Target, a helix-turn-helix transcriptional regulator from Streptosporangiales: MNASEESNSTADEAWDPDWQLVGLRLRTAREYLNFAQQYVSDATGIPRTAISEIERGARKVDSLELRKLAKLYRKPIGFFLDQDADAAEADHAALMLARTLGPLTDNDREQVLKFAEFLQSAYAARQEEDAR

Starting nanobody, numbered sequentially along its chain: QVQLQESGGGLVQAGGSLRLSCAASGSTLSPFDTGWYRQAPGKQRELLASIFSDGTTRYADSVKDRFTISRDNAKNTVYLQINSLKPEDTAVYYCNSGGDSPSGRSYDYWGQGTQVTVSS

In silico complex, binder last:
Amino acid sequence: MNASEESNSTADEAWDPDWQLVGLRLRTAREYLNFAQQYVSDATGIPRTAISEIERGARKVDSLELRKLAKLYRKPIGFFLDQDADAAEADHAALMLARTLGPLTDNDREQVLKFAEFLQSAYAARQEEDAR
Amino acid sequence: QVQLQESGGGLVQAGGSLRLSCAASGSTLSPFDTGWYRQAPGKQRELLASIFSDGTTRYADSVKDRFTISRDNAKNTVYLQINSLKPEDTAVYYCNSGGDSPSGRSYDYWGQGTQVTVSS
Repeated sequence: MNASEESNSTADEAWDPDWQLVGLRLRTAREYLNFAQQYVSDATGIPRTAISEIERGARKVDSLELRKLAKLYRKPIGFFLDQDADAAEADHAALMLARTLGPLTDNDREQVLKFAEFLQSAYAARQEEDAR
Repeated sequence: QVQLQESGGGLVQAGGSLRLSCAASGSTLSPFDTGWYRQAPGKQRELLASIFSDGTTRYADSVKDRFTISRDNAKNTVYLQINSLKPEDTAVYYCNSGGDSPSGRSYDYWGQGTQVTVSS
């Protein structure tokens, strides 16, 4: 569906949900690496204001820009473009968690990881019980 | 702590005008990119206009002929002039401000919003 020319349509107007998610993924990758927007601008030649707009989802990133950003962030282009809603929600949660964990000490980070592994194990056990 | 306060909303007849204000405290706005958004009930939030730290402005195509964003650094306030209002402009209007940081962490500050209601 490409009715996006009607910037006033319900689901896909001024802000395309896919471009909002792509923007969030790009922003999170930059923040994870502790890159300022100005540093990314200097490294890629993309104006800082364009980076700001792209990360907010206000502007679509073109393929050349995305290739430069993906190379700088050391991620495959598909990482940013995956449109699977379930995968996208999982990626979003993981990236938000990584931002939260970044300032923690290594020991505290390890404790959070162990807790997550415990929950995964508990979830798997419940799934086996329910399937019986 | 940066705080944003929107004002200037209200009830207005179709064809009218309002000027929305986004006043900041806790930091100056001039080094940040500031945007005005709106959200109608049951709709996704949409960006209407931006003013960047360097003074550059951008507008959504749907509003570029009717809306004007500006910044008054002395009052630490960003304005959105909204003219020729239509019933479909009825929404809560929010300002958002954020900017670059040497550590790479983005700052996102949102106001509480101001209601604009356009009667026919």

All structures and binding outcomes described here were predicted computationally, and none was measured.

## Variant 1: p.Asp54Glu and p.Gly98Glu

With p.Asp54Glu in CDR2 and p.Gly98Glu in CDR3, the binder was predicted to bind better than the starting design. Asp54 had made no stable contact, whereas Glu54 formed a salt bridge with target Arg48. Gly98 had only grazed target Arg56; Glu98 packed against it and, in a shifted pose, replaced binder Asp108 as the salt-bridge partner of target Arg27. Both glutamates probably helped by reaching positive charges, although their contributions were not separated. This variant became the reference, the design on which further mutations were made and judged.

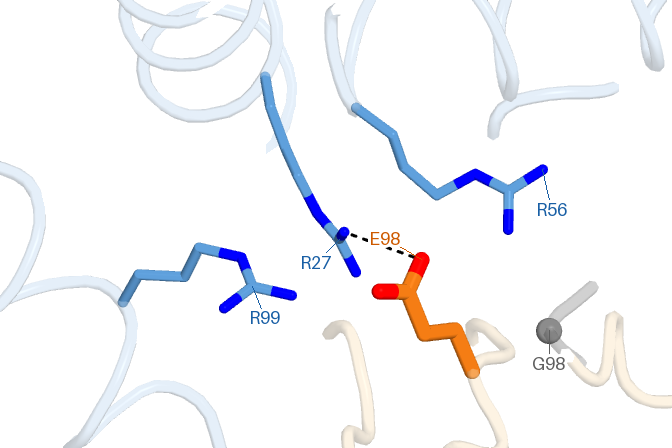
Binder p.Gly98Glu with target Arg27, Arg56 and Arg99, showing the old residue in gray, the new in orange and the target's in blue. Throughout, dashed lines are the polar contacts of just the one model drawn; the text counts only contacts that most of the models share.

## Variant 2: p.Phe52Met and p.Tyr107Ile

With p.Phe52Met in CDR2 and p.Tyr107Ile in CDR3, predicted engagement of the target waned. Phe52 had packed against target Thr49, Ser52 and Glu53, while Met52 made only glancing contacts. Ile107 lost the tyrosine's marginal contact with target Arg27. The pose moved, adding framework contacts but breaking the hydrogen bond from binder Ser50 to target Arg56. A flexible methionine may have replaced the flat ring poorly. Neither mutation was kept.

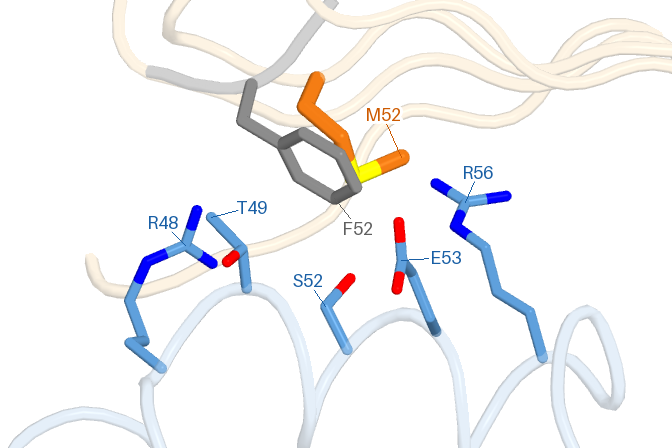
Binder p.Phe52Met with target Arg48, Thr49, Ser52, Glu53 and Arg56.

## Variant 3: p.Ser106Thr

With p.Ser106Thr in CDR3, the modelled association improved. Ser106 had hydrogen-bonded to target Arg30 and Glu31. Thr106 kept the Arg30 bond, packed against target Arg27 and bonded through its backbone to target Glu31 and Arg99. New salt bridges joined binder Glu98 to target Arg56 and binder Arg105 to target Glu31, while binder Asp100 lost its bridge to target Arg30. Threonine's extra methyl group probably added packing without sacrificing the hydroxyl. This variant became the reference.

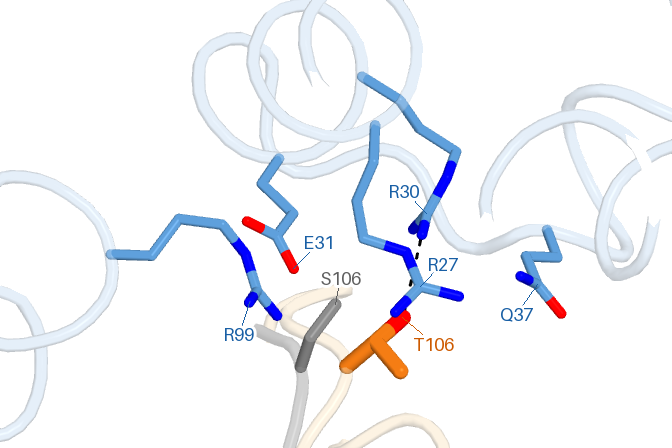
Binder p.Ser106Thr with target Arg27, Arg30, Glu31, Gln37 and Arg99.

## Variant 4: p.Glu54Arg, p.Arg58Lys and p.Tyr107Asn

For the binder carrying p.Glu54Arg, p.Arg58Lys and p.Tyr107Asn, predicted affinity fell far below that of the reference. No reliable complex was obtained, so the new contacts were unknown. In the reference, CDR2 residues Glu54 and Arg58 had formed salt bridges with target Arg48 and Glu53, respectively, while Tyr107 had no stable contact. Repulsion between binder Arg54 and target Arg48 was one plausible cause. The variant was discarded.

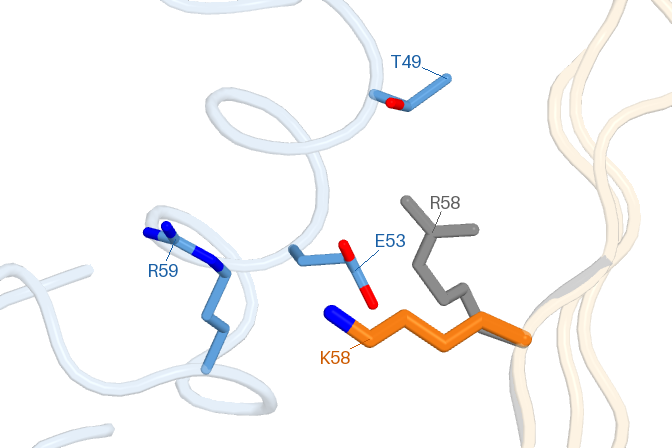
Binder p.Arg58Lys, superimposed on the reference pose, with target Thr49, Glu53 and Arg59.

## Variant 5: p.Thr28Pro, p.Gly99Leu and p.Ser101Asp

With p.Thr28Pro in CDR1 and p.Gly99Leu and p.Ser101Asp in CDR3, the binder was expected to bind better. Direct contacts did not explain this: positions 28 and 99 had no stable contact before or after, and Asp101 merely brushed target Ala36. Neighbouring binder Asp100, however, gained packing against target Ala36 and Gln37 and a hydrogen bond to the backbone of target Gln38, suggesting an indirect effect on loop shape. All three mutations entered the reference.

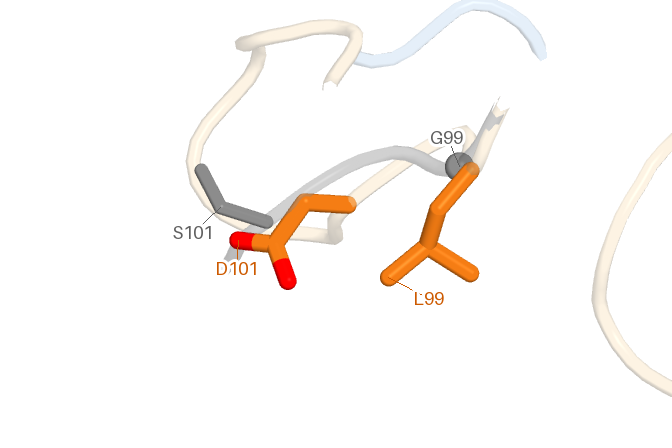
Binder p.Ser101Asp and p.Gly99Leu, with no target residue near enough to be drawn.

## Variant 6: p.Phe52Pro and p.Ser103Gly

Computed engagement by the p.Phe52Pro and p.Ser103Gly variant waned sharply. Pro52 retained packing against target Thr49 but not Ser52 or Glu53, while CDR3 position 103 still only skimmed target Asn34. Binder Ser50 lost its hydrogen bond to target Arg56, and binder Glu54 its salt bridge to target Arg48. Proline may therefore have both reduced packing and distorted CDR2. The reference was retained.

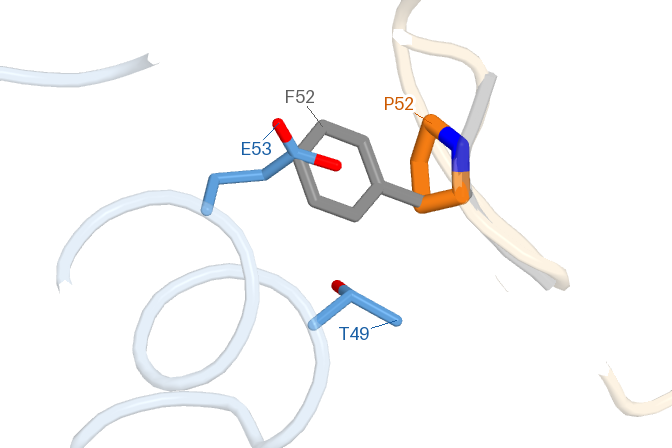
Binder p.Phe52Pro with target Thr49 and Glu53, the earlier binder superimposed on the new pose.

## Variant 7: p.Pro102Glu

With p.Pro102Glu in CDR3, the predicted association deteriorated. Both residues made only marginal contact with target Ala36. Binder Asp100 gained a salt bridge with target Arg30 but lost its contacts with target Ala36 and the Gln38 backbone, and binder Phe52 no longer packed against target Ser52. The rigid proline had probably helped position Asp100, and it stayed in the reference.

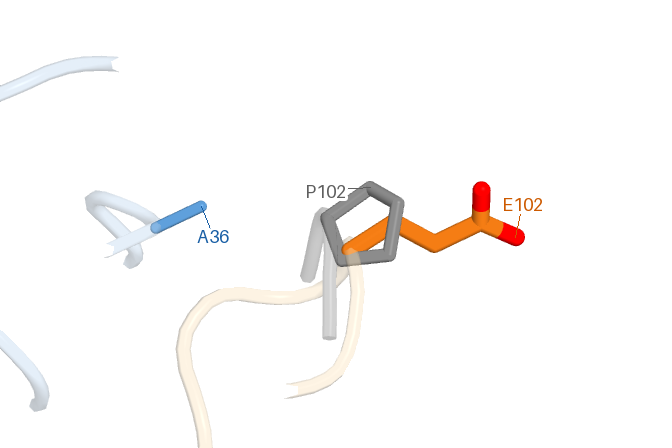
Binder p.Pro102Glu with target Ala36.

## Variant 8: p.Glu54Asp and p.Thr106Ser

When p.Glu54Asp and p.Thr106Ser restored two starting residues, predicted affinity decreased greatly relative to the reference. The shorter Asp54 lost the salt bridge with target Arg48 and only grazed target Thr49. Ser106 preserved the threonine's hydrogen bonds but not its packing against target Arg27, and binder Glu98 stopped packing against target Arg56. Removing a single carbon at each site thus appeared costly in combination. Neither reversion was kept.

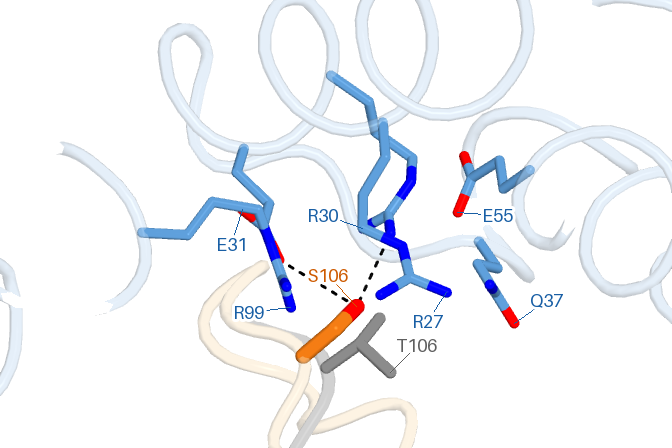
Binder p.Thr106Ser with nearby target residues, including Arg27, Arg30, Glu31 and Arg99.

## Variant 9: p.Ser103Leu, p.Gly104Ser and p.Thr106Pro

With p.Ser103Leu, p.Gly104Ser and p.Thr106Pro in CDR3, the binder was predicted to bind far worse. It could not be placed reliably on the target. Previously, Ser103 had lightly touched target Asn34, the Gly104 backbone had bonded to target Arg30, and Thr106 had engaged target Arg27, Arg30, Glu31 and Arg99. Proline lacks both a hydroxyl and a backbone NH, and serine restricts the backbone more than glycine, so either could have disrupted this network. The reference stood.

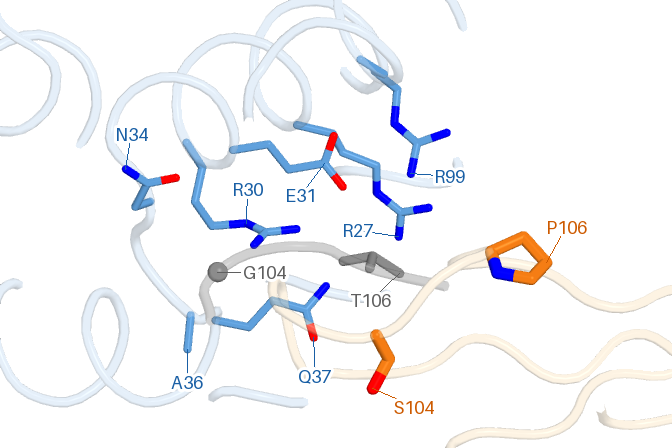
Binder p.Thr106Pro and p.Gly104Ser, overlaid on the reference pose, with target residues including Arg27, Arg30, Glu31 and Asn34.

## Variant 10: p.Glu98Leu

Modelled engagement by the p.Glu98Leu variant weakened greatly. Leu98 still packed against target Arg56 but could not form the glutamate's salt bridge with target Arg27. Binder Asp108 resumed that pairing and binder Thr106 gained hydrogen bonds, evidently without compensating. This isolated change suggested that negative charge, beyond bulk alone, mattered beside these target arginines. Glu98 was retained.

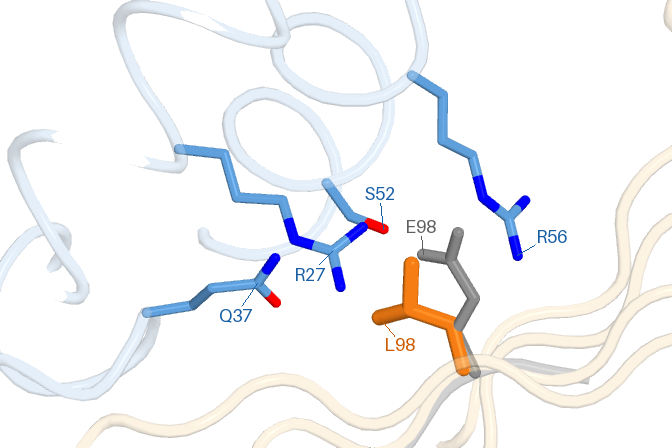
Binder p.Glu98Leu with target Arg27, Gln37, Ser52 and Arg56.

## Variant 11: p.Asp33Glu and p.Pro102Lys

With p.Asp33Glu in CDR1 and p.Pro102Lys in CDR3, the computed association deteriorated severely. No dependable pose emerged. Asp33 had formed a salt bridge with target Arg48 and a hydrogen bond to target Ser52, while Pro102 had scarcely reached target Ala36. The longer acid may have fitted poorly, or losing proline may have loosened CDR3, as inferred for variant 7. Both mutations were dropped.

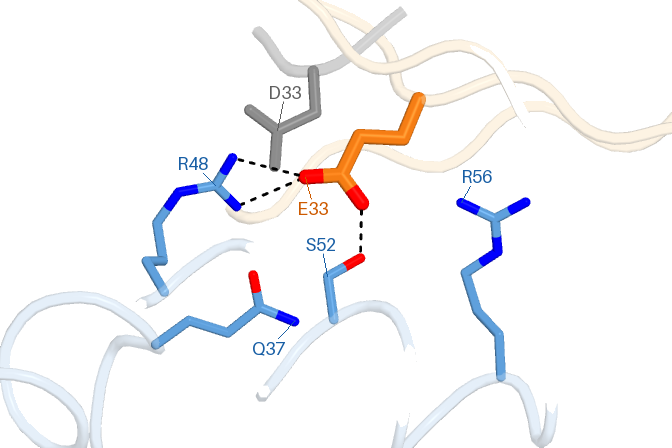
Binder p.Asp33Glu with target Gln37, Arg48, Ser52 and Arg56.

## Variant 12: p.Phe52Asn and p.Asp100Glu

For the p.Phe52Asn and p.Asp100Glu variant, expected affinity was far below that of the reference. Its position on the target was uncertain. The small, polar asparagine lacked the ring that had rested on target Thr49, Ser52 and Glu53. Glutamate kept the charge at binder position 100 but may have been too long to reproduce the bonds to the backbone of target Gln37 and Gln38. The effects could not be separated, and the reference was unchanged.

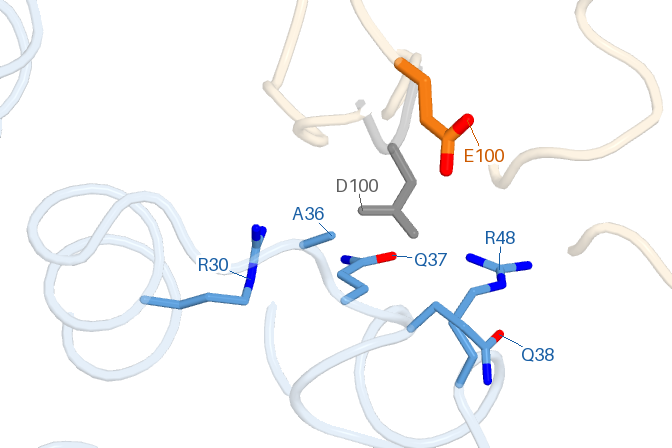
Binder p.Asp100Glu with target Arg30, Ala36, Gln37, Gln38 and Arg48.

## Variant 13: p.Phe52Glu, p.Glu54Gln and p.Ser103Pro

Predicted engagement by the variant combining p.Phe52Glu, p.Glu54Gln and p.Ser103Pro fell steeply. The complex was too uncertain for contacts to be assigned. The mutations removed the binder's aromatic surface at position 52, neutralised a partner of target Arg48 and constrained CDR3 near target Asn34. Any of these could have contributed, and none was carried forward.

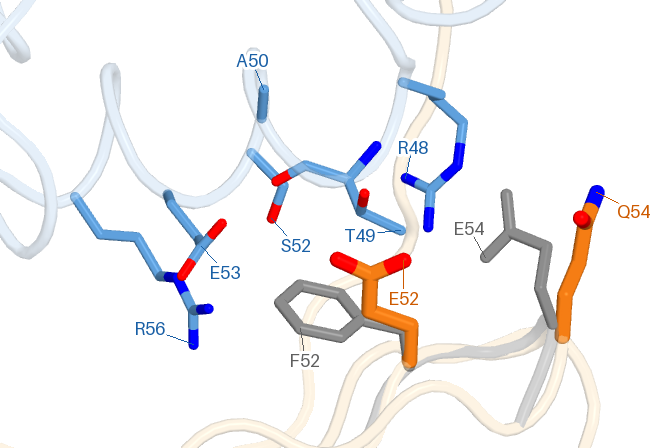
Binder p.Phe52Glu and p.Glu54Gln, overlaid on the reference pose, with target residues including Arg48, Thr49, Ser52 and Glu53.

## Variant 14: p.Gly104Ala

With p.Gly104Ala in place, the binder was predicted to bind far worse. Ala104 kept the backbone hydrogen bond to target Arg30 and added packing against target Asn34 and Phe35. Elsewhere, however, binder Phe52 lost its packing against target Ser52, and binder Asp100 exchanged its bond to the target Gln38 backbone for a salt bridge with target Arg30. The contacts did not readily explain so large an effect; the added methyl may have strained the loop. Glycine was retained.

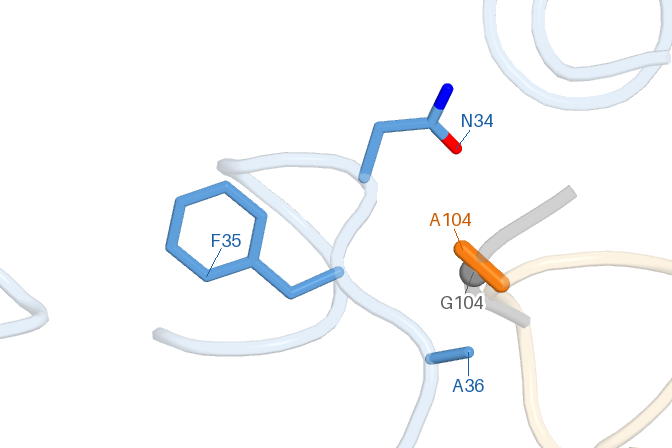
Binder p.Gly104Ala with target Asn34, Phe35 and Ala36, the earlier binder superimposed on the new pose.

## Variant 15: p.Ser50Thr, p.Arg58Pro and p.Asp100Asn

With p.Ser50Thr and p.Arg58Pro in CDR2 and p.Asp100Asn in CDR3, the modelled association deteriorated greatly. Thr50 preserved the hydrogen bond to target Arg56. Pro58 hardly touched target Glu53, with which the arginine had both packed and formed a salt bridge. Asn100 kept the contacts with target Ala36 and Gln37 but lost the bond to the Gln38 backbone. The changes at binder positions 58 and 100 were thus the likelier causes. The variant was set aside.

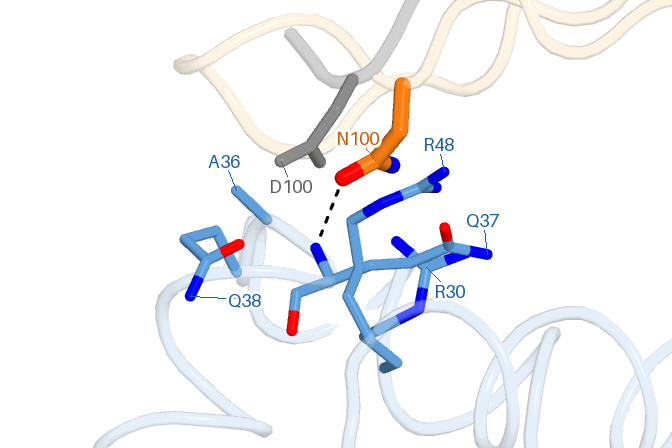
Binder p.Asp100Asn with target Arg30, Ala36, Gln37, Gln38 and Arg48.

## Variant 16: p.Asp101Glu and p.Thr106Pro

For the binder carrying p.Asp101Glu and p.Thr106Pro, computed affinity decreased sharply relative to the reference. No trustworthy pose was found. Asp101 had only brushed target Ala36, whereas Thr106 had packed against target Arg27 and bonded to target Arg30, Glu31 and Arg99. Proline, shared with variant 9, was the more probable cause, although it was never tested alone. Neither mutation was adopted.

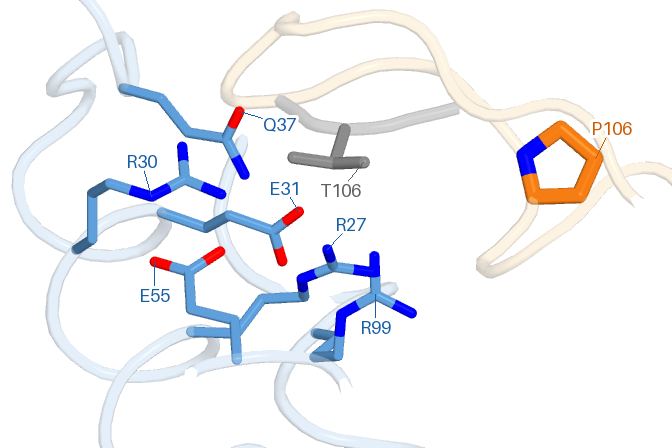
Binder p.Thr106Pro, overlaid on the reference pose, with target residues including Arg27, Arg30, Glu31 and Arg99.

## Final design and target preferences

Variant 5 was the best design overall, with a confidently modelled interface and far better predicted binding than the starting nanobody. It carried p.Thr28Pro, p.Asp54Glu, p.Gly98Glu, p.Gly99Leu, p.Ser101Asp and p.Ser106Thr.

Final sequence: QVQLQESGGGLVQAGGSLRLSCAASGSPLSPFDTGWYRQAPGKQRELLASIFSEGTTRYADSVKDRFTISRDNAKNTVYLQINSLKPEDTAVYYCNSELDDPSGRTYDYWGQGTQVTVSS

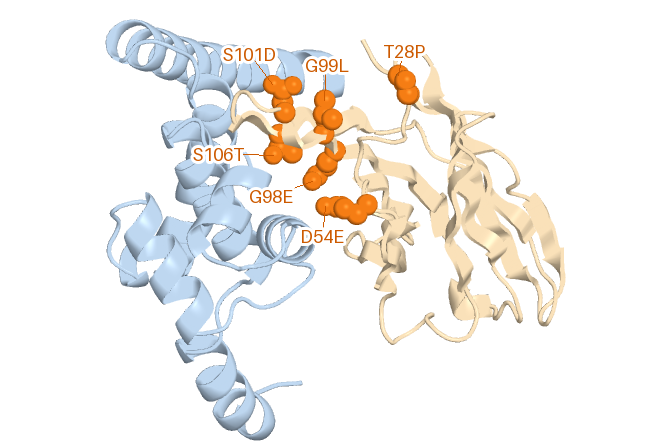
The final complex, with the target in pale blue, the binder in pale orange and side chains that differ from the start as orange spheres.

The predictions favoured acidic side chains of suitable length against this arginine-rich surface: binder Asp33 and Glu54 for target Arg48, and binder Glu98 for target Arg27 and Arg56. Binder Asp100 suited the backbone of target Gln37 and Gln38. In CDR2, the preferred design offered an aromatic Phe52 across target Thr49, Ser52 and Glu53, a positive Arg58 opposite target Glu53, and hydrogen bonds from Ser50 and Ser53 to target Arg56 and Arg48, respectively. In CDR3, Thr106 combined hydrogen bonding with packing, while Pro102 and Gly104 probably maintained the loop's shape.

Single mutations argued most directly against losing the charge at binder position 98, replacing Pro102 or enlarging Gly104. Combined mutations argued, less specifically, against replacing Phe52, shortening Glu54 or changing its charge, lengthening Asp33 or Asp100, and placing proline at position 58 or 106. Added contacts did not by themselves ensure better predicted binding, which appeared to depend on matching charge, side-chain reach and loop geometry together.